# Substitutions in a minibinder against an HxlR family regulator

The target is an HxlR family transcriptional regulator from Bacteroidota, or possibly one domain of it.

Target sequence: MQVVEIIMKEIKKRSGCPVSSSLDLFGDKWSLLIVRDLMYYKKCTYGDFLKSDEKIATNILAARLSTLEDAGIIVKLDHPESKVKFLYQLSEKGINLLPVLIEMYIWGEKYFMLSEHHIEFLKEIKKDKQAFIDKLTGKMKKAIVSK

Starting minibinder sequence: SEEVEEELEEIVEAHYDTERIIYNDHAELFEKLLNDEDASEEDIRELLEDFFEIMGDLLEEYVDEIERFAEENGIDIDIEEVKAEFLERMAALL

This is the structural model for those sequences.
Amino acid sequence: MQVVEIIMKEIKKRSGCPVSSSLDLFGDKWSLLIVRDLMYYKKCTYGDFLKSDEKIATNILAARLSTLEDAGIIVKLDHPESKVKFLYQLSEKGINLLPVLIEMYIWGEKYFMLSEHHIEFLKEIKKDKQAFIDKLTGKMKKAIVSK
Amino acid sequence: SEEVEEELEEIVEAHYDTERIIYNDHAELFEKLLNDEDASEEDIRELLEDFFEIMGDLLEEYVDEIERFAEENGIDIDIEEVKAEFLERMAALL
Repeated sequence: MQVVEIIMKEIKKRSGCPVSSSLDLFGDKWSLLIVRDLMYYKKCTYGDFLKSDEKIATNILAARLSTLEDAGIIVKLDHPESKVKFLYQLSEKGINLLPVLIEMYIWGEKYFMLSEHHIEFLKEIKKDKQAFIDKLTGKMKKAIVSK
Repeated sequence: SEEVEEELEEIVEAHYDTERIIYNDHAELFEKLLNDEDASEEDIRELLEDFFEIMGDLLEEYVDEIERFAEENGIDIDIEEVKAEFLERMAALL
């Protein structure tokens, strides 16, 4: 990889707005749901993500995982218990999306009808949002494996 | 029209990119199995079965997308040719 290539990647932006840059990366319908599944549902393999309630298609899932890996939001690791699949894990950059997802969840609760199984989870968040974020972030960062 | 042809090309290119992603992941795992003295014939069989299952799902999704595109734009696309081309690419990988 040459210096020119690196410089060109850094220059190519629609604007200098961080919201715009963030949407370029995870502004689709699926990327943040993959991140959610890694955070909340202990889903960490390709097959696990296919089982999501939103029913992501094969082609979309493959493309989204590739994009998230290229962006450094997730890492693809050898699976500790299977020789025939990869394990996906959030990087620290990916873990730092937790506050973004929490705010989306809170906003959505105000305007959309919640299913009953989310009521208790939401109460936990609302008791002390920062404590919830710190606890879950701490768990995920302890789980990061350097290889 | 030119717009329809350009949109079709985008659909086809996105599909080929996805084929490459899925192929490259399974090829990497296959290479690791070949270099792993503890790997079994069952590991190889499981990997190949997973690969062909995913590629089968991909083909169904691709055909459905092409059929929908053809219907929406009033064009005639030879679906059996699309399937045959996909299968030829899979055979060439073996």

All structures and binding outcomes described here are computed predictions, not measurements.

Trial 1. The binder receives Thr18Ala and Asp57Asn. Thr18, in its first helix, rests against target Asn59, while Asp57, in the second, grazes target Thr58. Predicted binding is improved, and this becomes the working design, on which trials build until another scores above it. Ala18 and Asn57 keep much the same contacts, and binder Leu58 now reaches target Thr58. A smaller side chain or one less charge may let the helices settle closer, but the two effects cannot be separated.

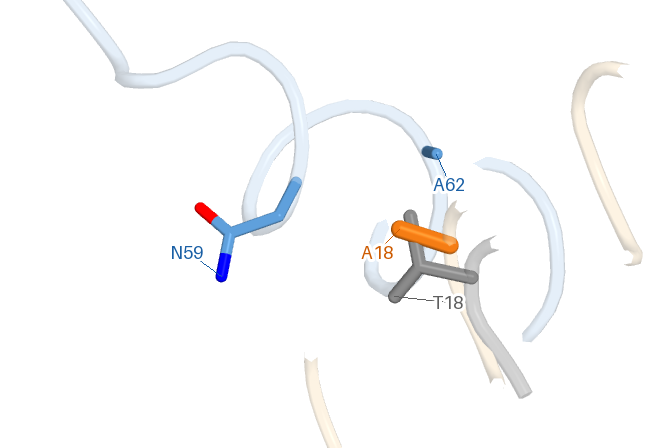
Thr18Ala beside target Asn59 and Ala62, with the old side chain in gray, the new one in orange and target residues in blue. Dashes in these pictures mark polar contacts in a single prediction; the text counts only contacts that most of the models share.

Trial 2. Tyr23Leu and Lys32Tyr both alter the first helix. Tyr23 has no stable contact with the target, whereas Lys32 forms a salt bridge with target Asp78. The variant scores below the working design and is set aside. Leu23 also stays clear of the target, and Tyr32 lies against target Phe86. Aromatic packing may be a poor exchange for the charge pair, though Leu23 could contribute indirectly.

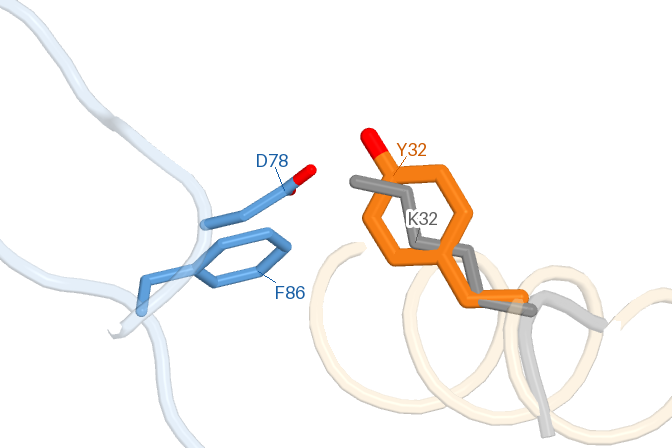
Lys32Tyr with target Asp78 and Phe86.

Trial 3. Asp17Asn and Phe30Leu replace two first-helix residues that lack lasting target contacts. Predicted binding is essentially unchanged, and neither is kept. Asn17 just brushes target Ala63, and Leu30 remains outside the interface, which probably explains the tolerance.

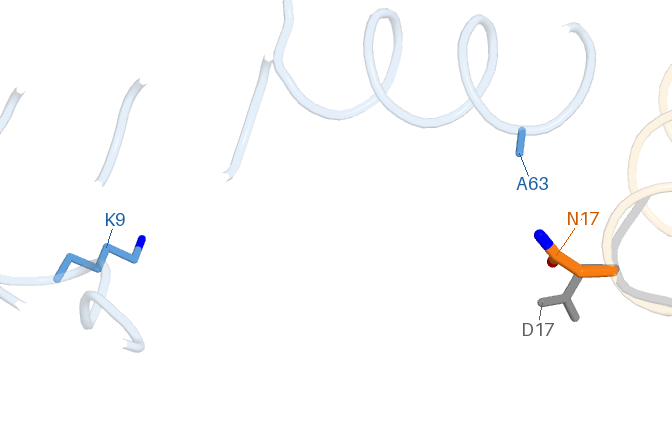
Asp17Asn with target Lys9 and Ala63.

Trial 4. Leu29His is paired with Lys32Glu. Leu29 packs against target Val84, Lys85 and Phe86, next to the bridge between binder Lys32 and target Asp78. The result is a much poorer predicted binder. His29 still touches Val84 and Phe86 and hydrogen-bonds to the target backbone at Lys83 and Val84. However, the Asp78 bridge is gone, and binder Asp25 and Glu28 leave Phe86. A new bridge from binder Asp50 to target Lys85 does not compensate. Likely causes are a polar ring on a hydrophobic patch and a negative charge near Asp78.

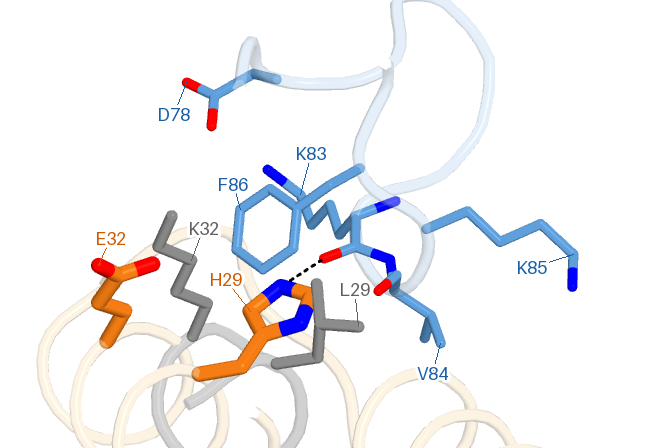
Leu29His and Lys32Glu with target Asp78, Lys83, Val84, Lys85 and Phe86.

Trial 5. Ala18Arg and Leu29Tyr enlarge the side chains that meet target Asn59 and the target's Val84 to Phe86 stretch, respectively. Predicted binding is sharply reduced, and both are discarded. The binder cannot be placed reliably on the target, so no new contacts can be described. Crowding is plausible, but this trial cannot say at which site.

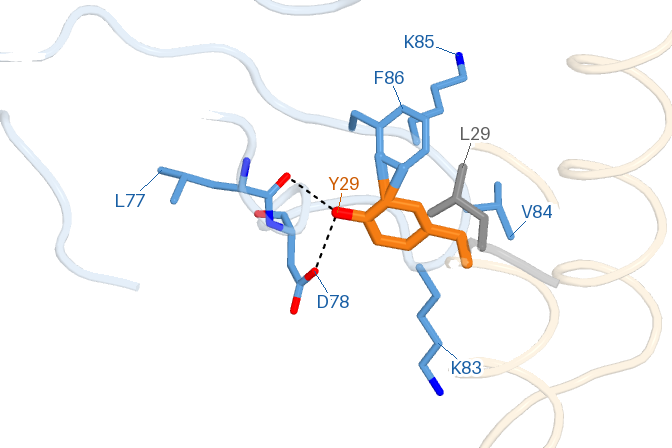
Leu29Tyr with target Leu77, Asp78, Lys83, Val84, Lys85 and Phe86.

Trial 6. Leu29Ile and Leu58Phe change one hydrophobic residue in each interface helix. Leu29 covers target Val84, Lys85 and Phe86, and Leu58 lies against target Thr58 and Asn59. This pair scores below the working design. Both new residues keep those partners, and binder His15, Ile22 and Asn57 gain contacts, although binder Glu28 loses a salt bridge to target Lys76. The contacts offer no clear explanation; isoleucine's branching or phenylalanine's bulk may fit less comfortably.

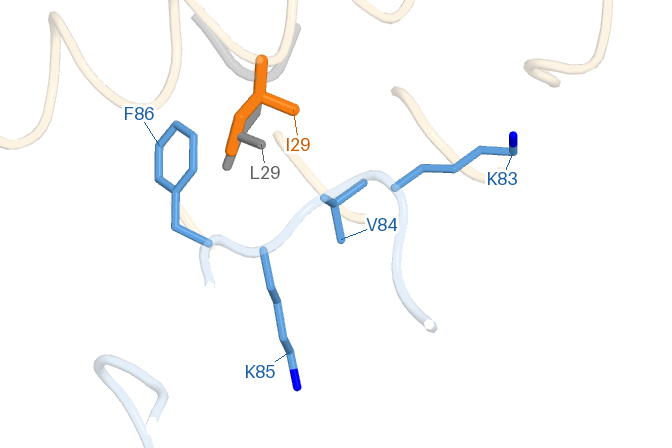
Leu29Ile with target Lys83, Val84, Lys85 and Phe86.

Trial 7. The substitutions are Ala18Gln and Asn24Ile, both in the first helix. Ala18 touches target Asn59, and Asn24 has no regular target partner. Predicted binding is greatly reduced, so the working design stands. Gln18 retains Asn59 and hydrogen-bonds to the backbone of target Ala63, but binder Leu58 loses target Thr58. The longer side chain may prop the surfaces apart, though an effect of Ile24, still outside the interface, is not excluded.

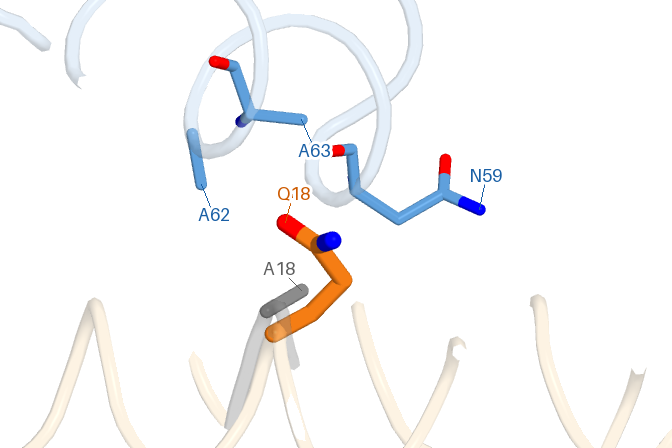
Ala18Gln with target Asn59, Ala62 and Ala63.

Trial 8. Tyr23Arg accompanies Asp43Gly. Tyr23 lies outside the interface, and Asp43, in the second helix, lightly touches target Lys83 and Val84. The variant is a poorer predicted binder and is dropped. Arg23 finds no partner, Gly43 only skims Val84, and binder Asp36 adds packing against Lys83. Glycine may weaken the helix. Since both replacements of Tyr23 accompany losses, that residue may also support the binder's fold.

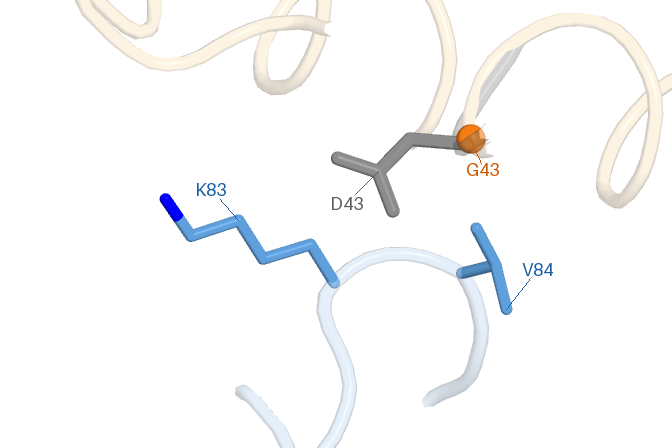
Asp43Gly with target Lys83 and Val84.

Trial 9. Asp25Gln is combined with Leu29Tyr. Asp25 forms a salt bridge with target Lys76 and touches target Phe86, which Leu29 contacts along with Val84 and Lys85. Predicted binding stays about the same, and the pair is not adopted. Gln25 hydrogen-bonds to target Tyr46, to the backbone of target Ala62 and, through its own backbone, to Lys76. Tyr29 packs against target Lys76, Val84 and Phe86 and hydrogen-bonds to Asp78. Binder Glu28 and Leu33 lose contacts, perhaps offsetting these gains. Tyrosine can therefore be accommodated here, which casts suspicion on Arg18 in trial 5.

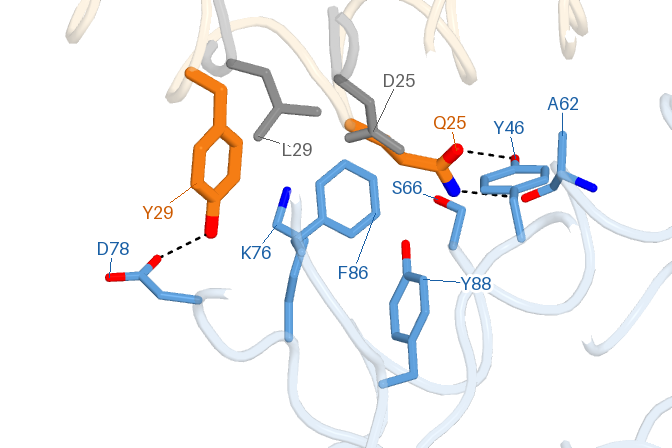
Leu29Tyr and Asp25Gln with target Tyr46, Ala62, Ser66, Lys76, Asp78, Phe86 and Tyr88.

Trial 10. Asp43Glu and Ile54Met lengthen two side chains in the second helix. Asp43 only just reaches target Lys83 and Val84, while Ile54 packs against target Tyr46. The variant scores above the working design and replaces it. Glu43 now packs against both Lys83 and Val84, and Met54 spans target Tyr46 and Leu50. Binder Asn57 also gains a hydrogen bond to target Thr58, and binder Asp36 packs against Lys83. Longer, flexible side chains probably close gaps, though neither substitution can be credited alone.

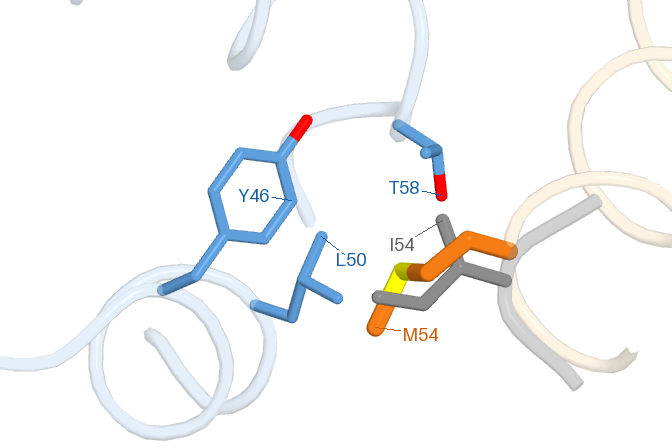
Ile54Met with target Tyr46, Leu50 and Thr58.

Trial 11. Ala18Leu and Lys32Arg alter the residues facing target Asn59 and Asp78, respectively. Predicted binding is reduced, and neither is retained. Arg32 preserves the salt bridge. Leu18 spreads across target Asn59, Ala62 and Ala63, but binder Ile21 and Ile22 lose target Ala62, and Ile21 also loses target Ser66. A large residue at position 18 seems to displace its neighbours, in keeping with trials 5 and 7, although Arg32 may share responsibility.

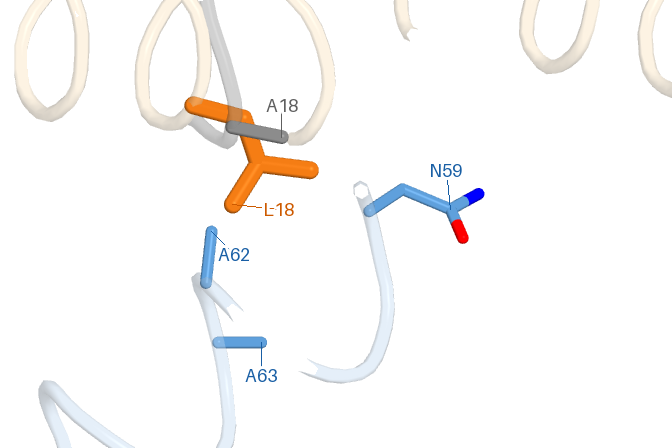
Ala18Leu with target Asn59, Ala62 and Ala63.

Trial 12. Ser40Thr changes a loop residue with no settled target contact. Asn57Asp restores the starting residue where Asn57 packs against and hydrogen-bonds to target Thr58. Together they score below the working design. Thr40 remains out of contact, Asp57 scarcely meets Thr58, and binder Glu43, Met54 and Leu58 each lose a partner. Read with trial 1, this suggests that a neutral amide suits the site better than a carboxylate, which is costlier to remove from water.

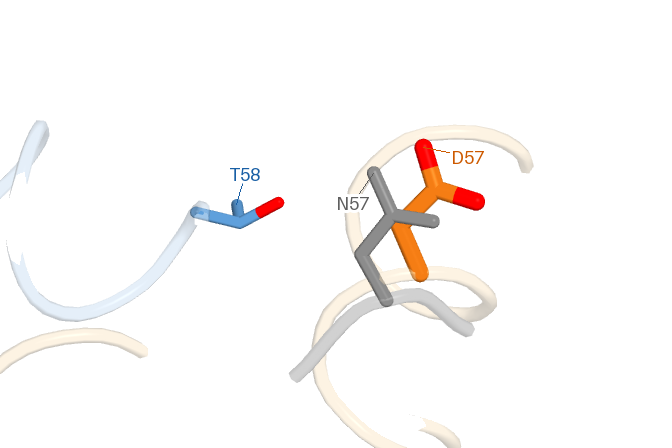
Asn57Asp with target Thr58.

Trial 13. Glu19Ala and Ile77Ala shorten a first-helix residue and a loop residue, neither in sustained contact with the target. The variant is a far poorer predicted binder and is rejected. Neither alanine engages the target, yet binder Met54 loses target Leu50 and binder Asn57 loses target Thr58, while binder His15 gains target Asn59. The effect appears indirect: Ile77, for instance, may help hold the binder's core together.

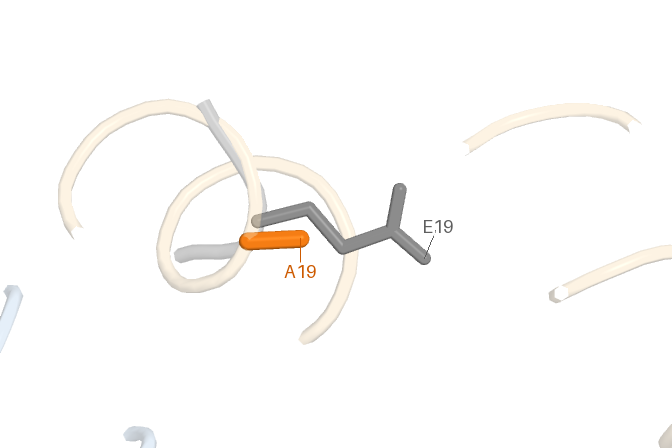
Glu19Ala, with no target residue near enough to be shown.

Trial 14. Glu28Trp is tested with Glu61Gln. Glu28 touches target Phe86. Glu61, in the second helix, packs against target Ala57 and Thr58 and hydrogen-bonds to the Thr58 side chain and the backbone of Thr58 and Asn59. The pair scores far below the working design. Trp28 still meets Phe86, but Gln61 keeps only the Asn59 hydrogen bond alongside its packing, and binder Glu43 and Met54 each lose a contact. An amide may accept backbone hydrogen bonds less well than a carboxylate, and tryptophan's bulk could add to the cost.

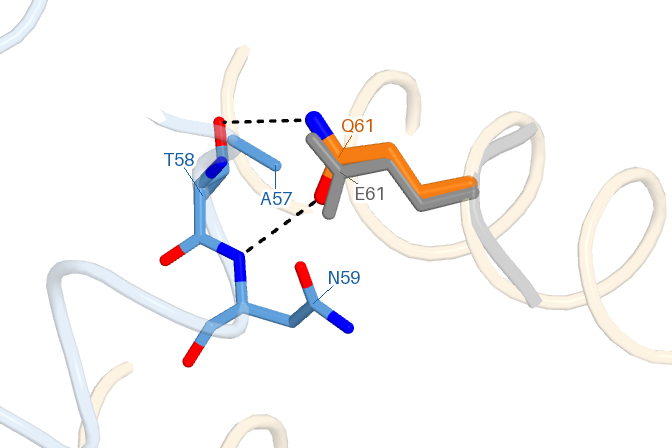
Glu61Gln with target Ala57, Thr58 and Asn59.

Trial 15. Glu43Gln and Glu61Val remove two negative charges, one packed against target Lys83 and Val84, the other hydrogen-bonded to target Thr58 and Asn59. Predicted binding drops steeply, and both are abandoned. Gln43 makes only glancing contact, and Val61 touches target Ala57 alone. Binder Glu65 picks up a hydrogen bond to Asn59, but binder Met54 and Asn57 lose target Leu50 and Thr58. Valine may be too short to replace the glutamate's bonds with useful packing.

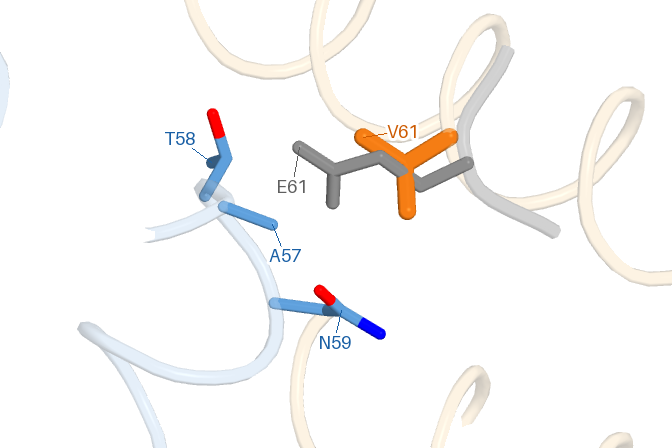
Glu61Val with target Ala57, Thr58 and Asn59.

Trial 16. Leu29Phe and Glu65Tyr introduce two aromatic rings. Leu29 sits on target Val84, Lys85 and Phe86, while Glu65, in the second helix, brushes target Asn59. This is a much poorer predicted binder than the working design. Phe29 adds target Lys83 to those partners, Tyr65 has no stable contact, and binder Asp36, Glu43 and Met54 each lose packing. Phe29 may nudge its neighbours away, but since tyrosine is tolerated there in trial 9, ring size alone is an insufficient explanation.

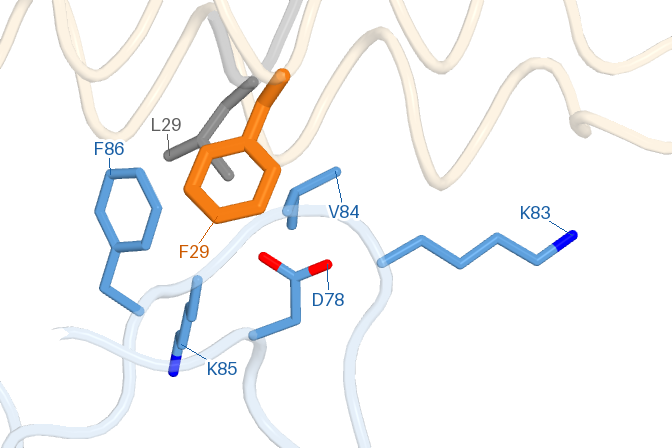
Leu29Phe with target Asp78, Lys83, Val84, Lys85 and Phe86.

Trial 17. Glu43Met and Glu61Leu put hydrophobic residues in place of the glutamates at target Lys83 and Val84 and at target Ala57 to Asn59. Predicted binding is roughly unchanged, and the working design is kept. Met43 packs against Lys83, and Leu61 against Ala57 and Asn59. The hydrogen bonds of Glu61 and binder Asn57 disappear, as does the contact of binder Met54 with target Leu50, so none is indispensable. Leucine may compensate through nonpolar packing better than glutamine or valine, or Met43 may offset a loss.

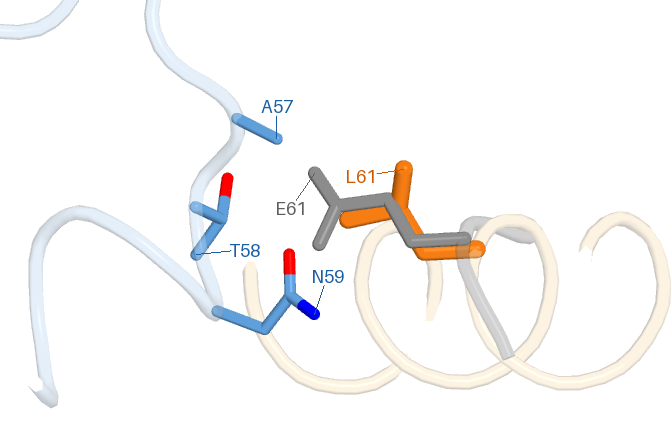
Glu61Leu with target Ala57, Thr58 and Asn59.

Trial 18. Asp25Val replaces the residue that pairs with target Lys76 and touches target Phe86, and Ala39Val alters a loop residue grazing target Lys83. The variant scores about level with the working design and is not carried forward. Val25 keeps Phe86 without the salt bridge, and Val39 still only grazes Lys83. As in trial 9, this bridge appears replaceable.

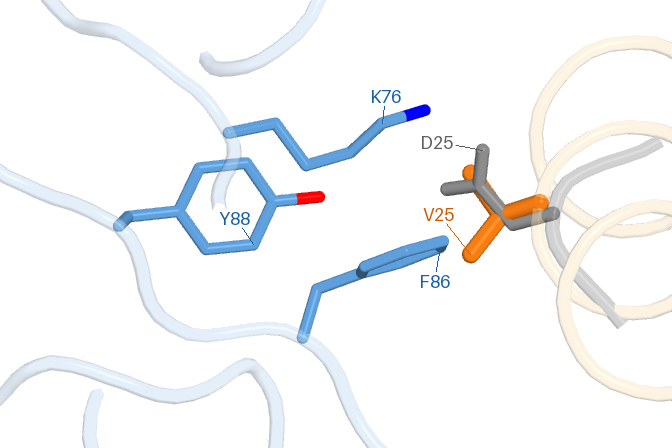
Asp25Val with target Lys76, Phe86 and Tyr88.

The best design overall is that of trial 10, a better predicted binder than the start, with a confidently modelled interface. It carries Thr18Ala, Asp43Glu, Ile54Met and Asp57Asn.

Final sequence: SEEVEEELEEIVEAHYDAERIIYNDHAELFEKLLNDEDASEEEIRELLEDFFEMMGNLLEEYVDEIERFAEENGIDIDIEEVKAEFLERMAALL

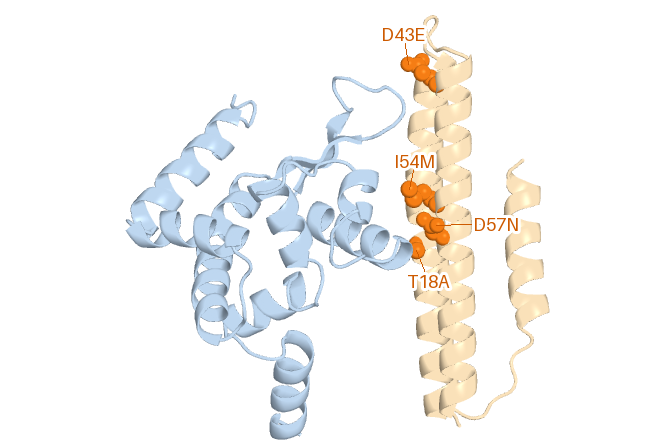
The final complex, with the target in pale blue, the binder in pale orange and side chains that differ from the start as orange spheres.

Because substitutions come in pairs, preferences at single positions remain inferences. Against the target's helices, the predictions favor a small residue at binder position 18, leaving Ile21 and Ile22 room to reach target Ala62. They favor a long, flexible hydrophobic residue at 54 for target Tyr46 and Leu50, and a neutral amide at 57 with leucine at 58 for target Thr58. At binder position 61, glutamate supplies hydrogen bonds to target Thr58 and Asn59, with leucine a possible alternative.

Along the target's loop and strands, the predictions favor binder Leu29 on target Val84 to Phe86, binder Lys32 opposite target Asp78, and binder Asp36 and a long side chain such as Glu43 beside target Lys83. Binder position 25 is more permissive.

The predictions argue against bulk at binder position 18, loss of the positive charge at 32, glycine at 43, and glutamine or valine at 61. They also suggest caution with binder Glu19, Tyr23 and Ile77, which lie outside the interface but may support the shape that this target needs.